Shaping an antibody Fv against the toxin YhaV

The surface that the antibody covered on YhaV, a ribonuclease toxin from Enterobacterales, ran from the side of a helix across two strands and the short loop joining them. Lysines and arginines were plentiful there, interspersed with nonpolar side chains.

Target sequence: MDFPQRVNGWALYAHPCFQETYDALVAEVETLKGKDPENYQRKAATKLLAVVHKVIEEHITVNPSSPAFRHGKSLGSGKNKDWSRVKFGAGRYRLFFRYSEKEKVIILGWMNDENTLRTYGKKTDAYTVFSKMLKRGHPPADWETLTRETEETH

Starting Fv: VH: EVQLVESGAEVKKPGSSVKVSCKASGDTFKDLFVSWVRQAPGQGLEWMGGIDAYLGDANYAQKFQGRVTITADESTSTAYMELSSLRSEDTAVYYCARALSDAFGIVLLSGALDVWGQGTTVTVSS VL: QSALTQPASVSGSLGQSVTISCTGSSSDGDDLDEVSWYQQHPGKAPNLMIYDSKRASGVSNRFSGSKSGNTASLTISGLQAEDEADYYCSSDSDDNAYVFGGGTKLTVL

Structure prediction before any mutation:
């Protein structure tokens, strides 16, 4: 899947923080395909990439304002409350995004990988990692800054 | 539309292991989240862990980390929970349950458990 | 893991209303996120009644769920004899491991 792209009537963008994780997953799948073209689709990374695409194409871009994508206060208060997220993989994965209904824009902000699975109380936990990223401003919590950083890479 | 049928009652000695099966029917197995919940006699419900049947990714309650293994076998539409180093306090009814998919289906979800197996009684006694 | 606190028992008369509370641990510090409610009759598997304040399929509109801050509530109106059961809340929040409350025995007088 290429970014930017129009999906289900939304202009879909990937912030560099999401793009980095996404590209690493794609590269892993391409490596697996090169090693075993007949069986790579059964590998964990290939299945994960398929789920990520389904999450984007059949869930996020279908209704980004769904109450199912609202998180509690796990990212703290303030600007961080405006992040939406999708839970998948037995609750071990998160994909964080933001959107503007007025602009019909969705920005994919970040997703965790197998090194940052949701593991409550561990420092490698997906929420712990993303909270630290937001405190460092990468991705930024402010919509205008987030949009600018995303446009600079596209 | 999903039914969950568990394996039969088990009597075990302390220090041994038990493996309970949960066979799913009615839906595509790969679209299931299966949780395992136990209930000791006269006690409440206790979540043990769960698995995404498609990704094969399992998540465990901290209390059971290191003693419980949850797996899925798509070819038989069956999930398994294995609990090792059994103690008398592991005597309980063991349920499998499907986590409710939101209106979106598949691998996206909350821990709401909408379909339950009939329960498997495991008795640990010497 | 955080704990969910429920009263051990509640009672109500036929035709009345009763409310069962579910309170998250203060050590968590966060509001409850998604809360589900289960009914369990003796010798039977639990049955999902409420998830995220919505009724599960086929559940009577006498059952309703609400959440405010760190407390969720199950309200059963027009109590009937078959409502006598154990009731459990559960939470699947972003900060908490999935957990059940201790359970509440409802007695219908």
């Amino acid at each position: 899947m290429d970014f930017p792209q129009r999906v289900n009537g939304w202009a879909l963008y990937a912030h560099p923080c999401f793009q980095e994780t996404y590209d690493a997953l794609v590269a892993e799948v391409e490596t697996l395909k090169g090693k075993d073209p007949e069986n790579y689709q059964r590998k964990a990374a290939t299945k994960l990439l398929a789920v990520v695409h389904k999450v984007i194409e059949e869930h996020i871009t279908v209704n980004p304002s769904s109450p199912a994508f609202r998180h509690g206060k796990s990212l703290g208060s303030g600007k961080n409350k405006d992040w939406s997220r999708v839970k998948f993989g037995a609750g071990r994965y998160r994909l964080f995004f933001r959107y503007s209904e007025k602009e019909k824009v969705i920005i994919l902000g970040w997703m965790n990988d197998e090194n940052t699975l949701r593991t409550y109380g561990k420092k490698t936990d997906a929420y712990t990692v993303f909270s630290k990223m937001l405190k460092r401003g990468h991705p930024p919590a402010d919509w205008e800054t987030l949009t600018r950083e995303t446009e600079e890479t596209h | 539309e999903v039914q969950l049928v568990e394996s039969g009652a088990e009597v075990k000695k302390p220090g041994s292991s038990v493996k309970v099966s949960c066979k799913a029917s009615g839906d595509t197995f790969k679209d299931l989240f299966v949780s395992w919940v136990r209930q000791a006699p006269g006690q409440g419900l206790e979540w043990m862990g769960g698995i995404d049947a498609y990704l094969g990714d399992a998540n465990y309650a901290q209390k059971f980390q290191g003693r419980v293994t949850i797996t899925a076998d798509e070819s038989t539409s069956t999930a398994y929970m294995e609990l090792s180093s059994l103690r008398s306090e592991d005597t309980a009814v063991y349920y499998c349950a499907r986590a409710l998919s939101d209106a979106f289906g598949i691998v996206l979800l909350s821990g709401a458990l909408d379909v339950w197996g009939q329960g498997t009684t495991v008795t640990v006694s010497s | 893991q955080s704990a969910l606190t429920q009263p051990a028992s509640v009672s109500g008369s036929l035709g009345q209303s009763v409310t069962i509370s579910c309170t998250g641990s203060s050590s968590d510090g966060d509001d409850l996120d998604e809360v589900s409610w289960y009914q369990q009759h003796p010798g039977k598997a639990p049955n999902l009644m409420i998830y995220d304040s919505k009724r599960a399929s086929g559940v009577s509109n006498r059952f309703s769920g609400s959440k405010s801050g760190n407390t969720a509530s199950l309200t059963i109106s027009g109590l009937q004899a078959e409502d006598e059961a154990d009731y459990y809340c559960s939470s699947d929040s972003d900060d908490n491991a999935y957990v059940f409350g201790g359970g509440t025995k409802l007695t219908v007088l």

Every structure and outcome here was predicted by a model, not measured by experiment. Heavy- and light-chain residues carry the prefixes H: and L:, target residues carry none, and numbering is sequential along each chain. Each trial was compared with the working design, the best so far, and its mutations were kept only if they improved on it.

Trial 1 combined H:N59Y and L:D94L. H:N59 had rested against R92, while L:D94, in CDR-L3, had made salt bridges to R85 and R94 and hydrogen bonds to G72, R118 and Y127. Taken together, the mutations were predicted to disfavor binding. The tyrosine gained a hydrogen bond to the A90 backbone, but the leucine found no stable partner and the Fv shifted. Losing the carboxylate beside the arginines probably outweighed any gain.

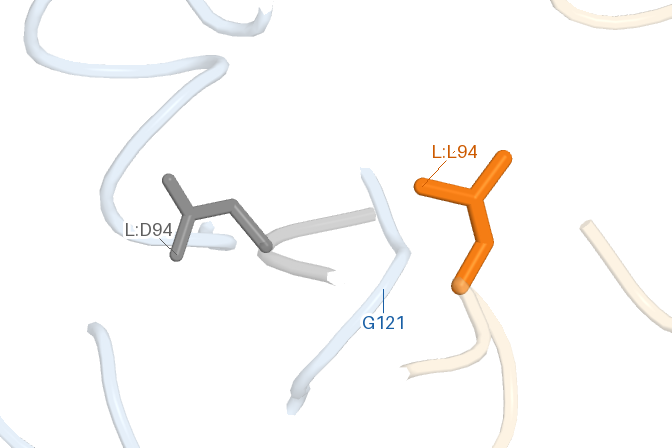
L:D94L near G121, with the old binder laid onto the new pose, the old side chain gray, the new one orange and target residues blue. The close-ups each come from a single predicted structure, whose polar contacts are dashed; the discussion ignores those that don't recur across predictions.

Trial 2 introduced H:D57I and L:D95G. The first aspartate, in CDR-H2, had only grazed G89, A90, R92 and Y93, and the second S74, R118 and Y120. Binding was evaluated for the pair, which was predicted to help. H:I57 settled against G89, R92 and Y93, L:G95 merely brushed R118, and L:N96 reached Y120. A branched hydrocarbon plausibly suited the tyrosine ring and arginine stem better than a carboxylate did. Both mutations were kept.

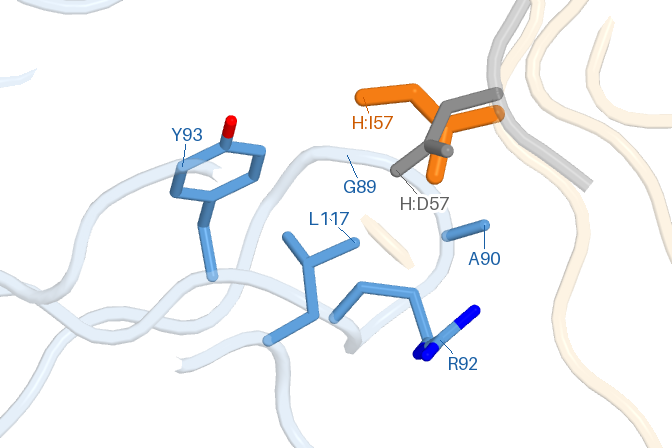
H:D57I with G89, A90, R92, Y93 and L117.

Trial 3 made H:Y54W and H:L55F. Both original residues had lain against K47 and V51 on the helix, with H:L55 also touching L48. Against the working design, the variant's predicted binding was judged far worse. The tryptophan preserved the tyrosine's contacts, but the phenylalanine left V51 for G89 and Y93. The Fv moved, and L:D94 lost its hydrogen bonds to R118 and Y127, suggesting that the larger rings fitted only at a cost elsewhere.

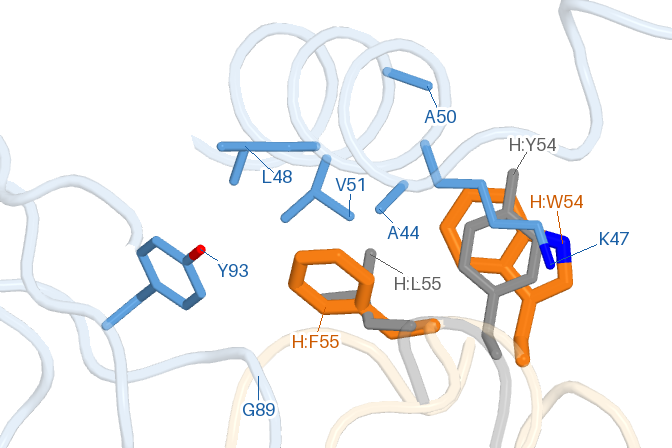
H:Y54W and H:L55F with K47, L48, V51, G89 and Y93.

Trial 4 paired H:L55N with H:A103Y. The leucine had covered K47, L48 and V51, whereas the alanine, in CDR-H3, had lacked a lasting contact. Together, the mutations appeared in the model to disfavor binding strongly. The complex could not be placed reliably, so new contacts were unknown. A polar amide may have suited the nonpolar patch poorly, or the tyrosine may have lacked room.

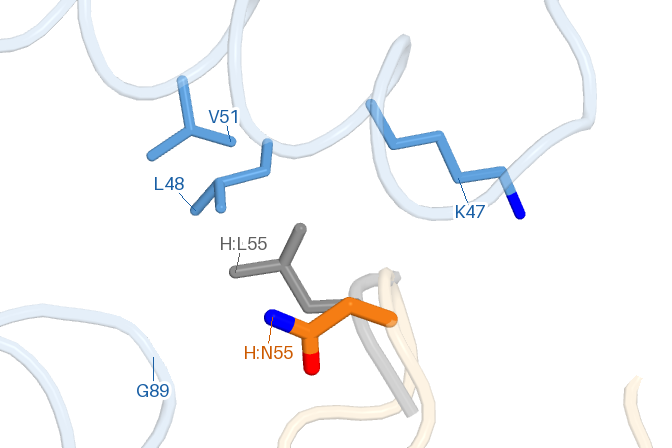
H:L55N laid onto the earlier design's pose, with K47, L48, V51 and G89.

Trial 5 made L:S93G and L:G95D. The serine had had no regular partner, and the glycine had skimmed R118. When binding was modelled, the pair neither helped nor hurt. L:G93 remained free, and the restored aspartate took over the Y120 contact from L:N96, apparently an even exchange.

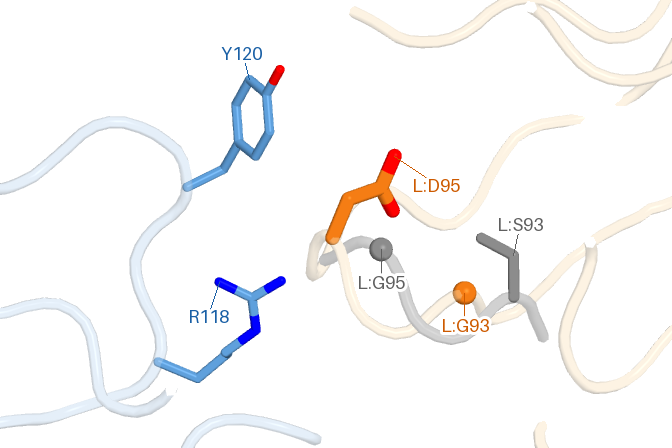
L:S93G and L:G95D with R118 and Y120.

Trial 6 combined H:D52I and L:D94T. H:D52 had sat against G89 and A90 in the short loop, and L:D94 had bonded to G72, S74, R85, R118 and Y127. The variant's computed binding was judged worse than the working design's. The isoleucine retained the loop contacts, but the threonine only grazed T124 and D125, and the Fv shifted, loosening H:L55 and H:I57. A neutral hydroxyl probably could not replace the charged network.

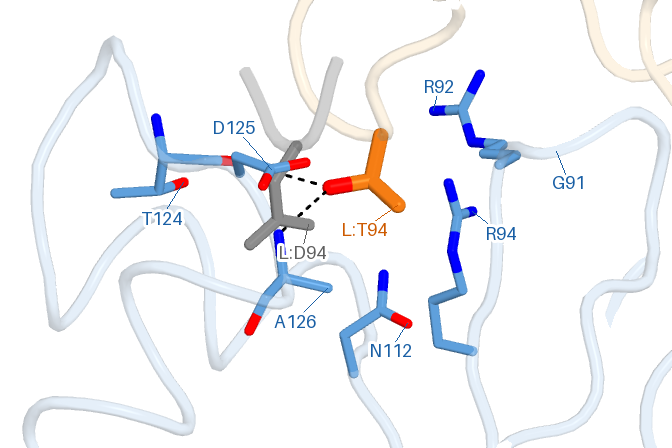
L:D94T near R94, T124 and D125, with the old binder laid onto the new pose.

Trial 7 introduced H:I106S and L:N96D, replacing residues that had touched K54 and Y120, respectively. Taken as a pair, they were predicted to favor binding. Neither new residue held a steady contact, and a salt bridge from L:D33 to R85 disappeared, so the contacts did not explain the gain. Both mutations joined the working design.

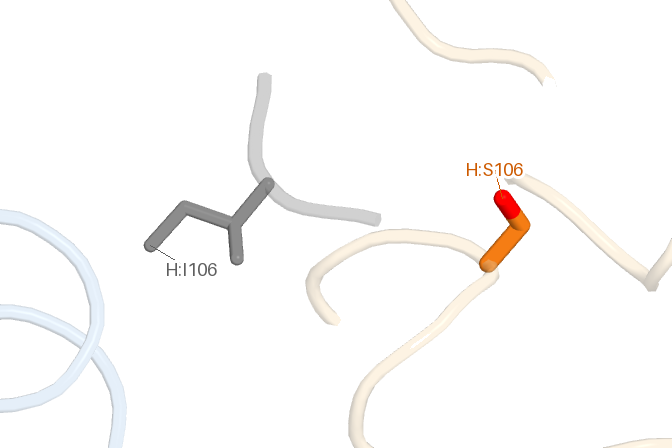
H:I106S, with the old binder laid onto the new pose and no target residue close enough to draw.

Trial 8 made H:N59E and H:V107I. The asparagine had touched A90 and R92 and hydrogen-bonded to the A90 backbone, while the valine had brushed K87 and F88. Binding was evaluated for these mutations, which were predicted to hurt it. The isoleucine reached K54, V55 and H59, but the glutamate kept only R92. Giving up A90 may have cost more than the added packing returned.

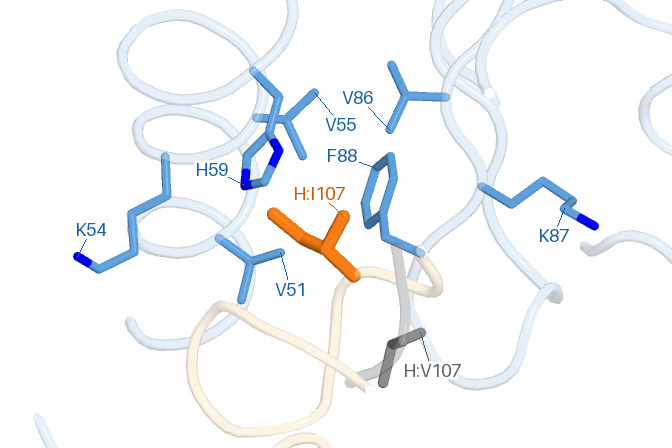
H:V107I with K54, V55, H59, K87 and F88.

Trial 9 paired H:D52M with H:L108V. The aspartate had lain against G89 and A90, and the leucine had just reached K87. Compared with the working design, the variant was judged worse in predicted binding. Both replacements kept those contacts, and L:Q1 gained one with Y120, leaving no evident cause for the decline.

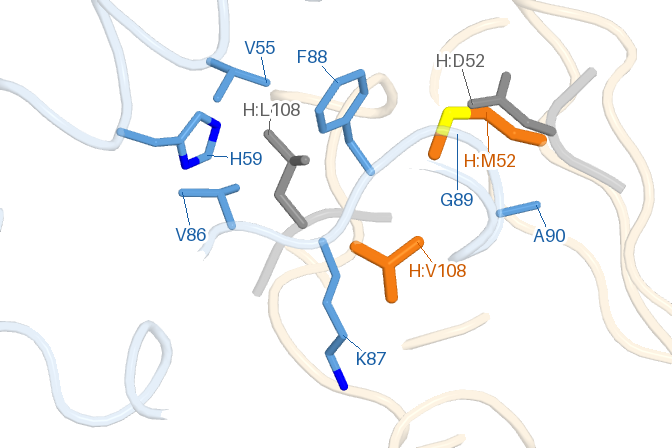
H:D52M and H:L108V with K87, F88, G89 and A90.

Trial 10 combined H:D52T and L:D94W. H:D52 had touched G89 and A90, while L:D94 had paired with R85 and R94 and hydrogen-bonded to S74, R118 and Y127. Together, the mutations were expected to disfavor binding greatly. The threonine stayed on the loop, but the tryptophan made only glancing contact with R118. A bulky, uncharged ring was presumably a poor substitute for a carboxylate among arginines and hydroxyl groups.

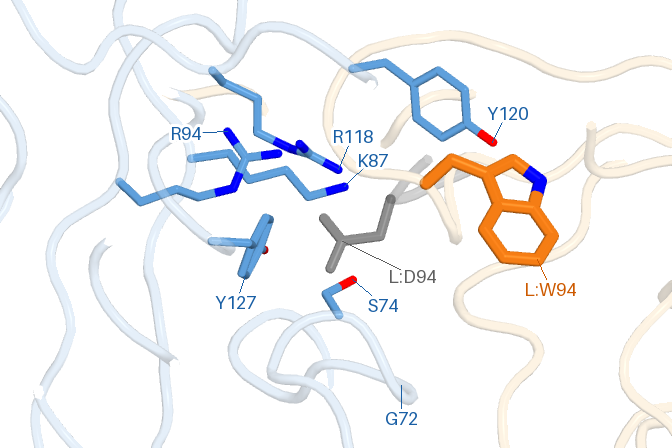
L:D94W with S74, R94, R118 and Y127.

Trial 11 made H:F33L and H:L109F. The phenylalanine, in CDR-H1, had rested on A90, and the leucine had skimmed H59, A68 and F69. Binding was computed for the pair, which neither helped nor hurt it. H:L33 still covered A90, and H:F109 leaned on H59. Covering so small a residue as A90 apparently did not require an aromatic ring.

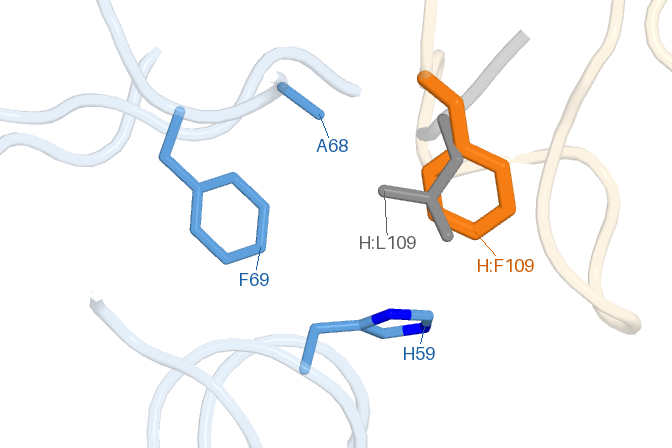
H:L109F with the target's H59, A68 and F69.

Trial 12 introduced H:L108I and H:L109N. The first leucine had lightly touched K87, and the second H59, A68 and F69. The variant's predicted binding was judged equivalent to the working design's. The isoleucine met H59 and V86, the asparagine hydrogen-bonded to the backbone of G89, A90 and G91, and L:D33 regained R85. The cost of stripping water from these polar groups may have cancelled the new bonds.

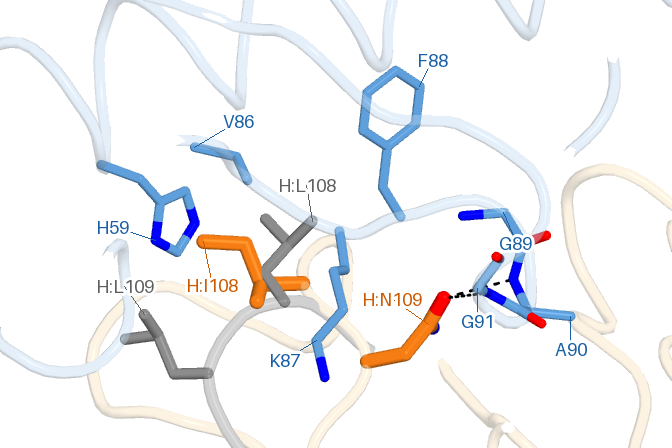
H:L108I and H:L109N near H59 and V86 through G91, with the old binder laid onto the new pose.

Trial 13 paired H:A99P with H:F104D. The alanine had made no persistent contact, while the phenylalanine had lain against H59 and bonded to it through its own backbone. Taken together, the mutations appeared binding-neutral in the model. The proline stayed clear of the target, H:D104 and H:D102 formed salt bridges to K54, and new hydrogen bonds reached H59 and K87. These polar links seemingly did no more than replace the aromatic packing.

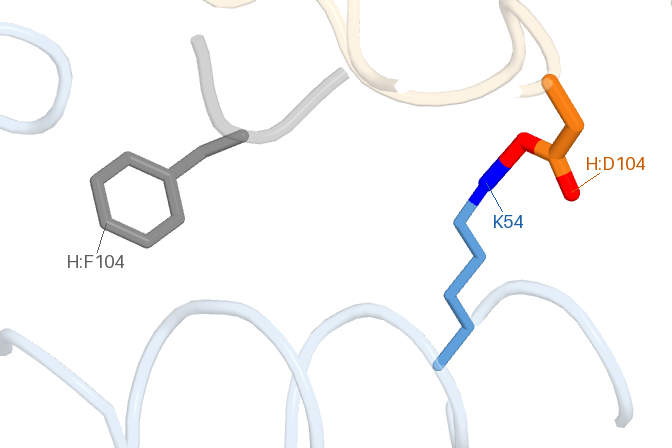
H:F104D near K54, with the old binder laid onto the new pose.

Trial 14 made H:G56D and H:S110G, at positions that had not steadily engaged the target. Binding was evaluated for the two, which were predicted to help. Neither gained a contact, although H:D102 acquired a hydrogen bond to H59. The cause was perhaps indirect, through a more flexible CDR-H3 or added negative charge near a basic surface. Both mutations were carried forward.

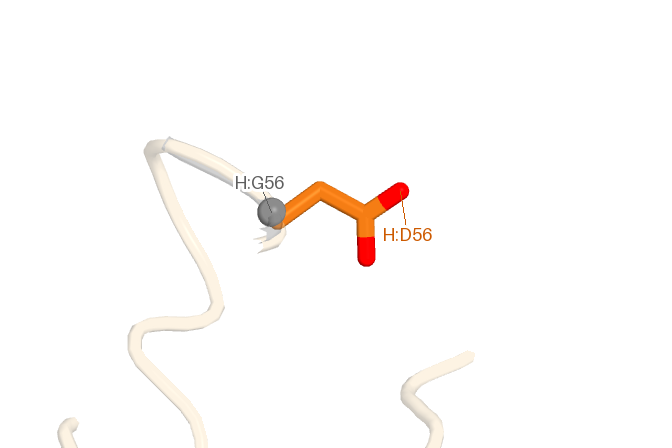
H:G56D, with no target residue close enough to draw.

Trial 15 combined H:L55R and L:S93W. The leucine had nestled against K47, L48 and V51, and the serine had grazed K87. Set against the working design, the variant was judged far worse in predicted binding. No dependable arrangement of the complex emerged. An arginine beside K47 and nonpolar side chains was a plausible cause, though the tryptophan's bulk could have contributed.

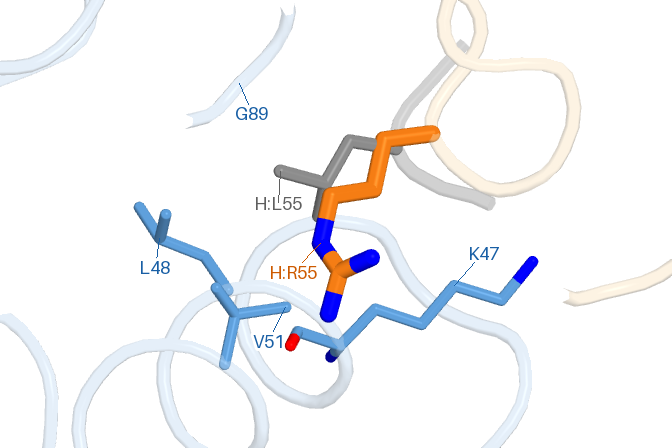
H:L55R laid onto the earlier design's pose, with K47, L48, V51 and G89.

Trial 16 restored two starting residues through H:I57D and L:G95D. The isoleucine had pressed against R92 and Y93, and the glycine had brushed R118. Together, the reversions were predicted to disfavor binding strongly. Both aspartates made only faint contacts, the Fv shifted, and the hydrogen bonds from H:A58 to R92 and H:D102 to H59 vanished. Because L:G95D had been tolerated in trial 5, losing the isoleucine was the likelier cause.

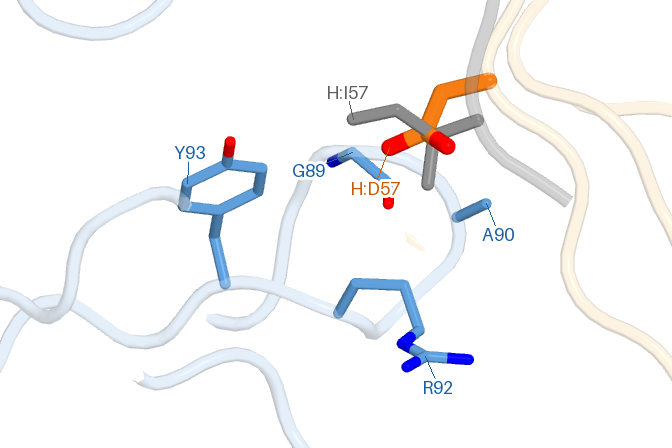
H:I57D with G89, A90, R92 and Y93.

The best design overall was the one from trial 14, carrying H:G56D, H:D57I, H:I106S, H:S110G, L:D95G and L:N96D. Its predicted binding was far better than the starting design's, and its interface was modelled with confidence.

Final Fv: VH: EVQLVESGAEVKKPGSSVKVSCKASGDTFKDLFVSWVRQAPGQGLEWMGGIDAYLDIANYAQKFQGRVTITADESTSTAYMELSSLRSEDTAVYYCARALSDAFGSVLLGGALDVWGQGTTVTVSS VL: QSALTQPASVSGSLGQSVTISCTGSSSDGDDLDEVSWYQQHPGKAPNLMIYDSKRASGVSNRFSGSKSGNTASLTISGLQAEDEADYYCSSDSDGDAYVFGGGTKLTVL

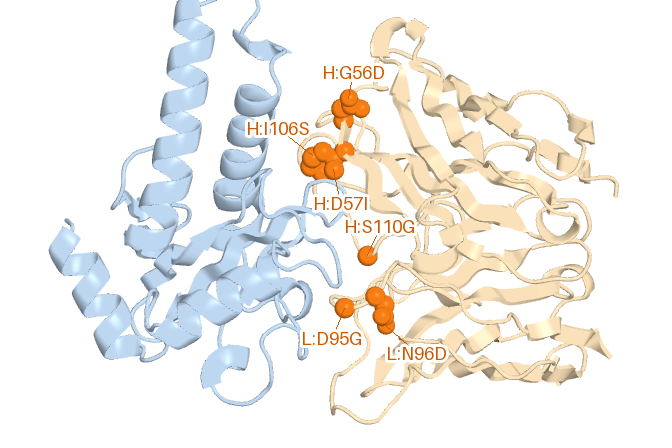
The final complex, with YhaV pale blue, the Fv pale orange and side chains that differ from the start as orange spheres.

The predictions favored a binder with two anchors, although paired mutations left each residue's share a matter of inference. One anchor was acidic: L:D94 placed a short carboxylate among R85, R94, S74 and Y127, while L:D92 paired with K87 nearby. The other was largely nonpolar: H:Y54 and a medium-sized aliphatic H:L55 covered the helix around K47 and V51, and a branched H:I57 lay against R92 and Y93. Alongside them, the models preferred the small polar H:D52 and H:N59 at the G89 and A90 loop, and accepted phenylalanine or leucine at H:33.

CDR-H3 was more permissive, and extra contacts there did not reliably improve predicted binding. The favored design had small residues at H:106, H:110 and L:95, with H:S106 ultimately touching V51 and bonding backbone to backbone with G89, and it had aspartates at H:56 and L:96. The predictions argued chiefly against removing the charge at L:94, placing an aromatic, polar or basic residue at H:55, and returning aspartate to H:57.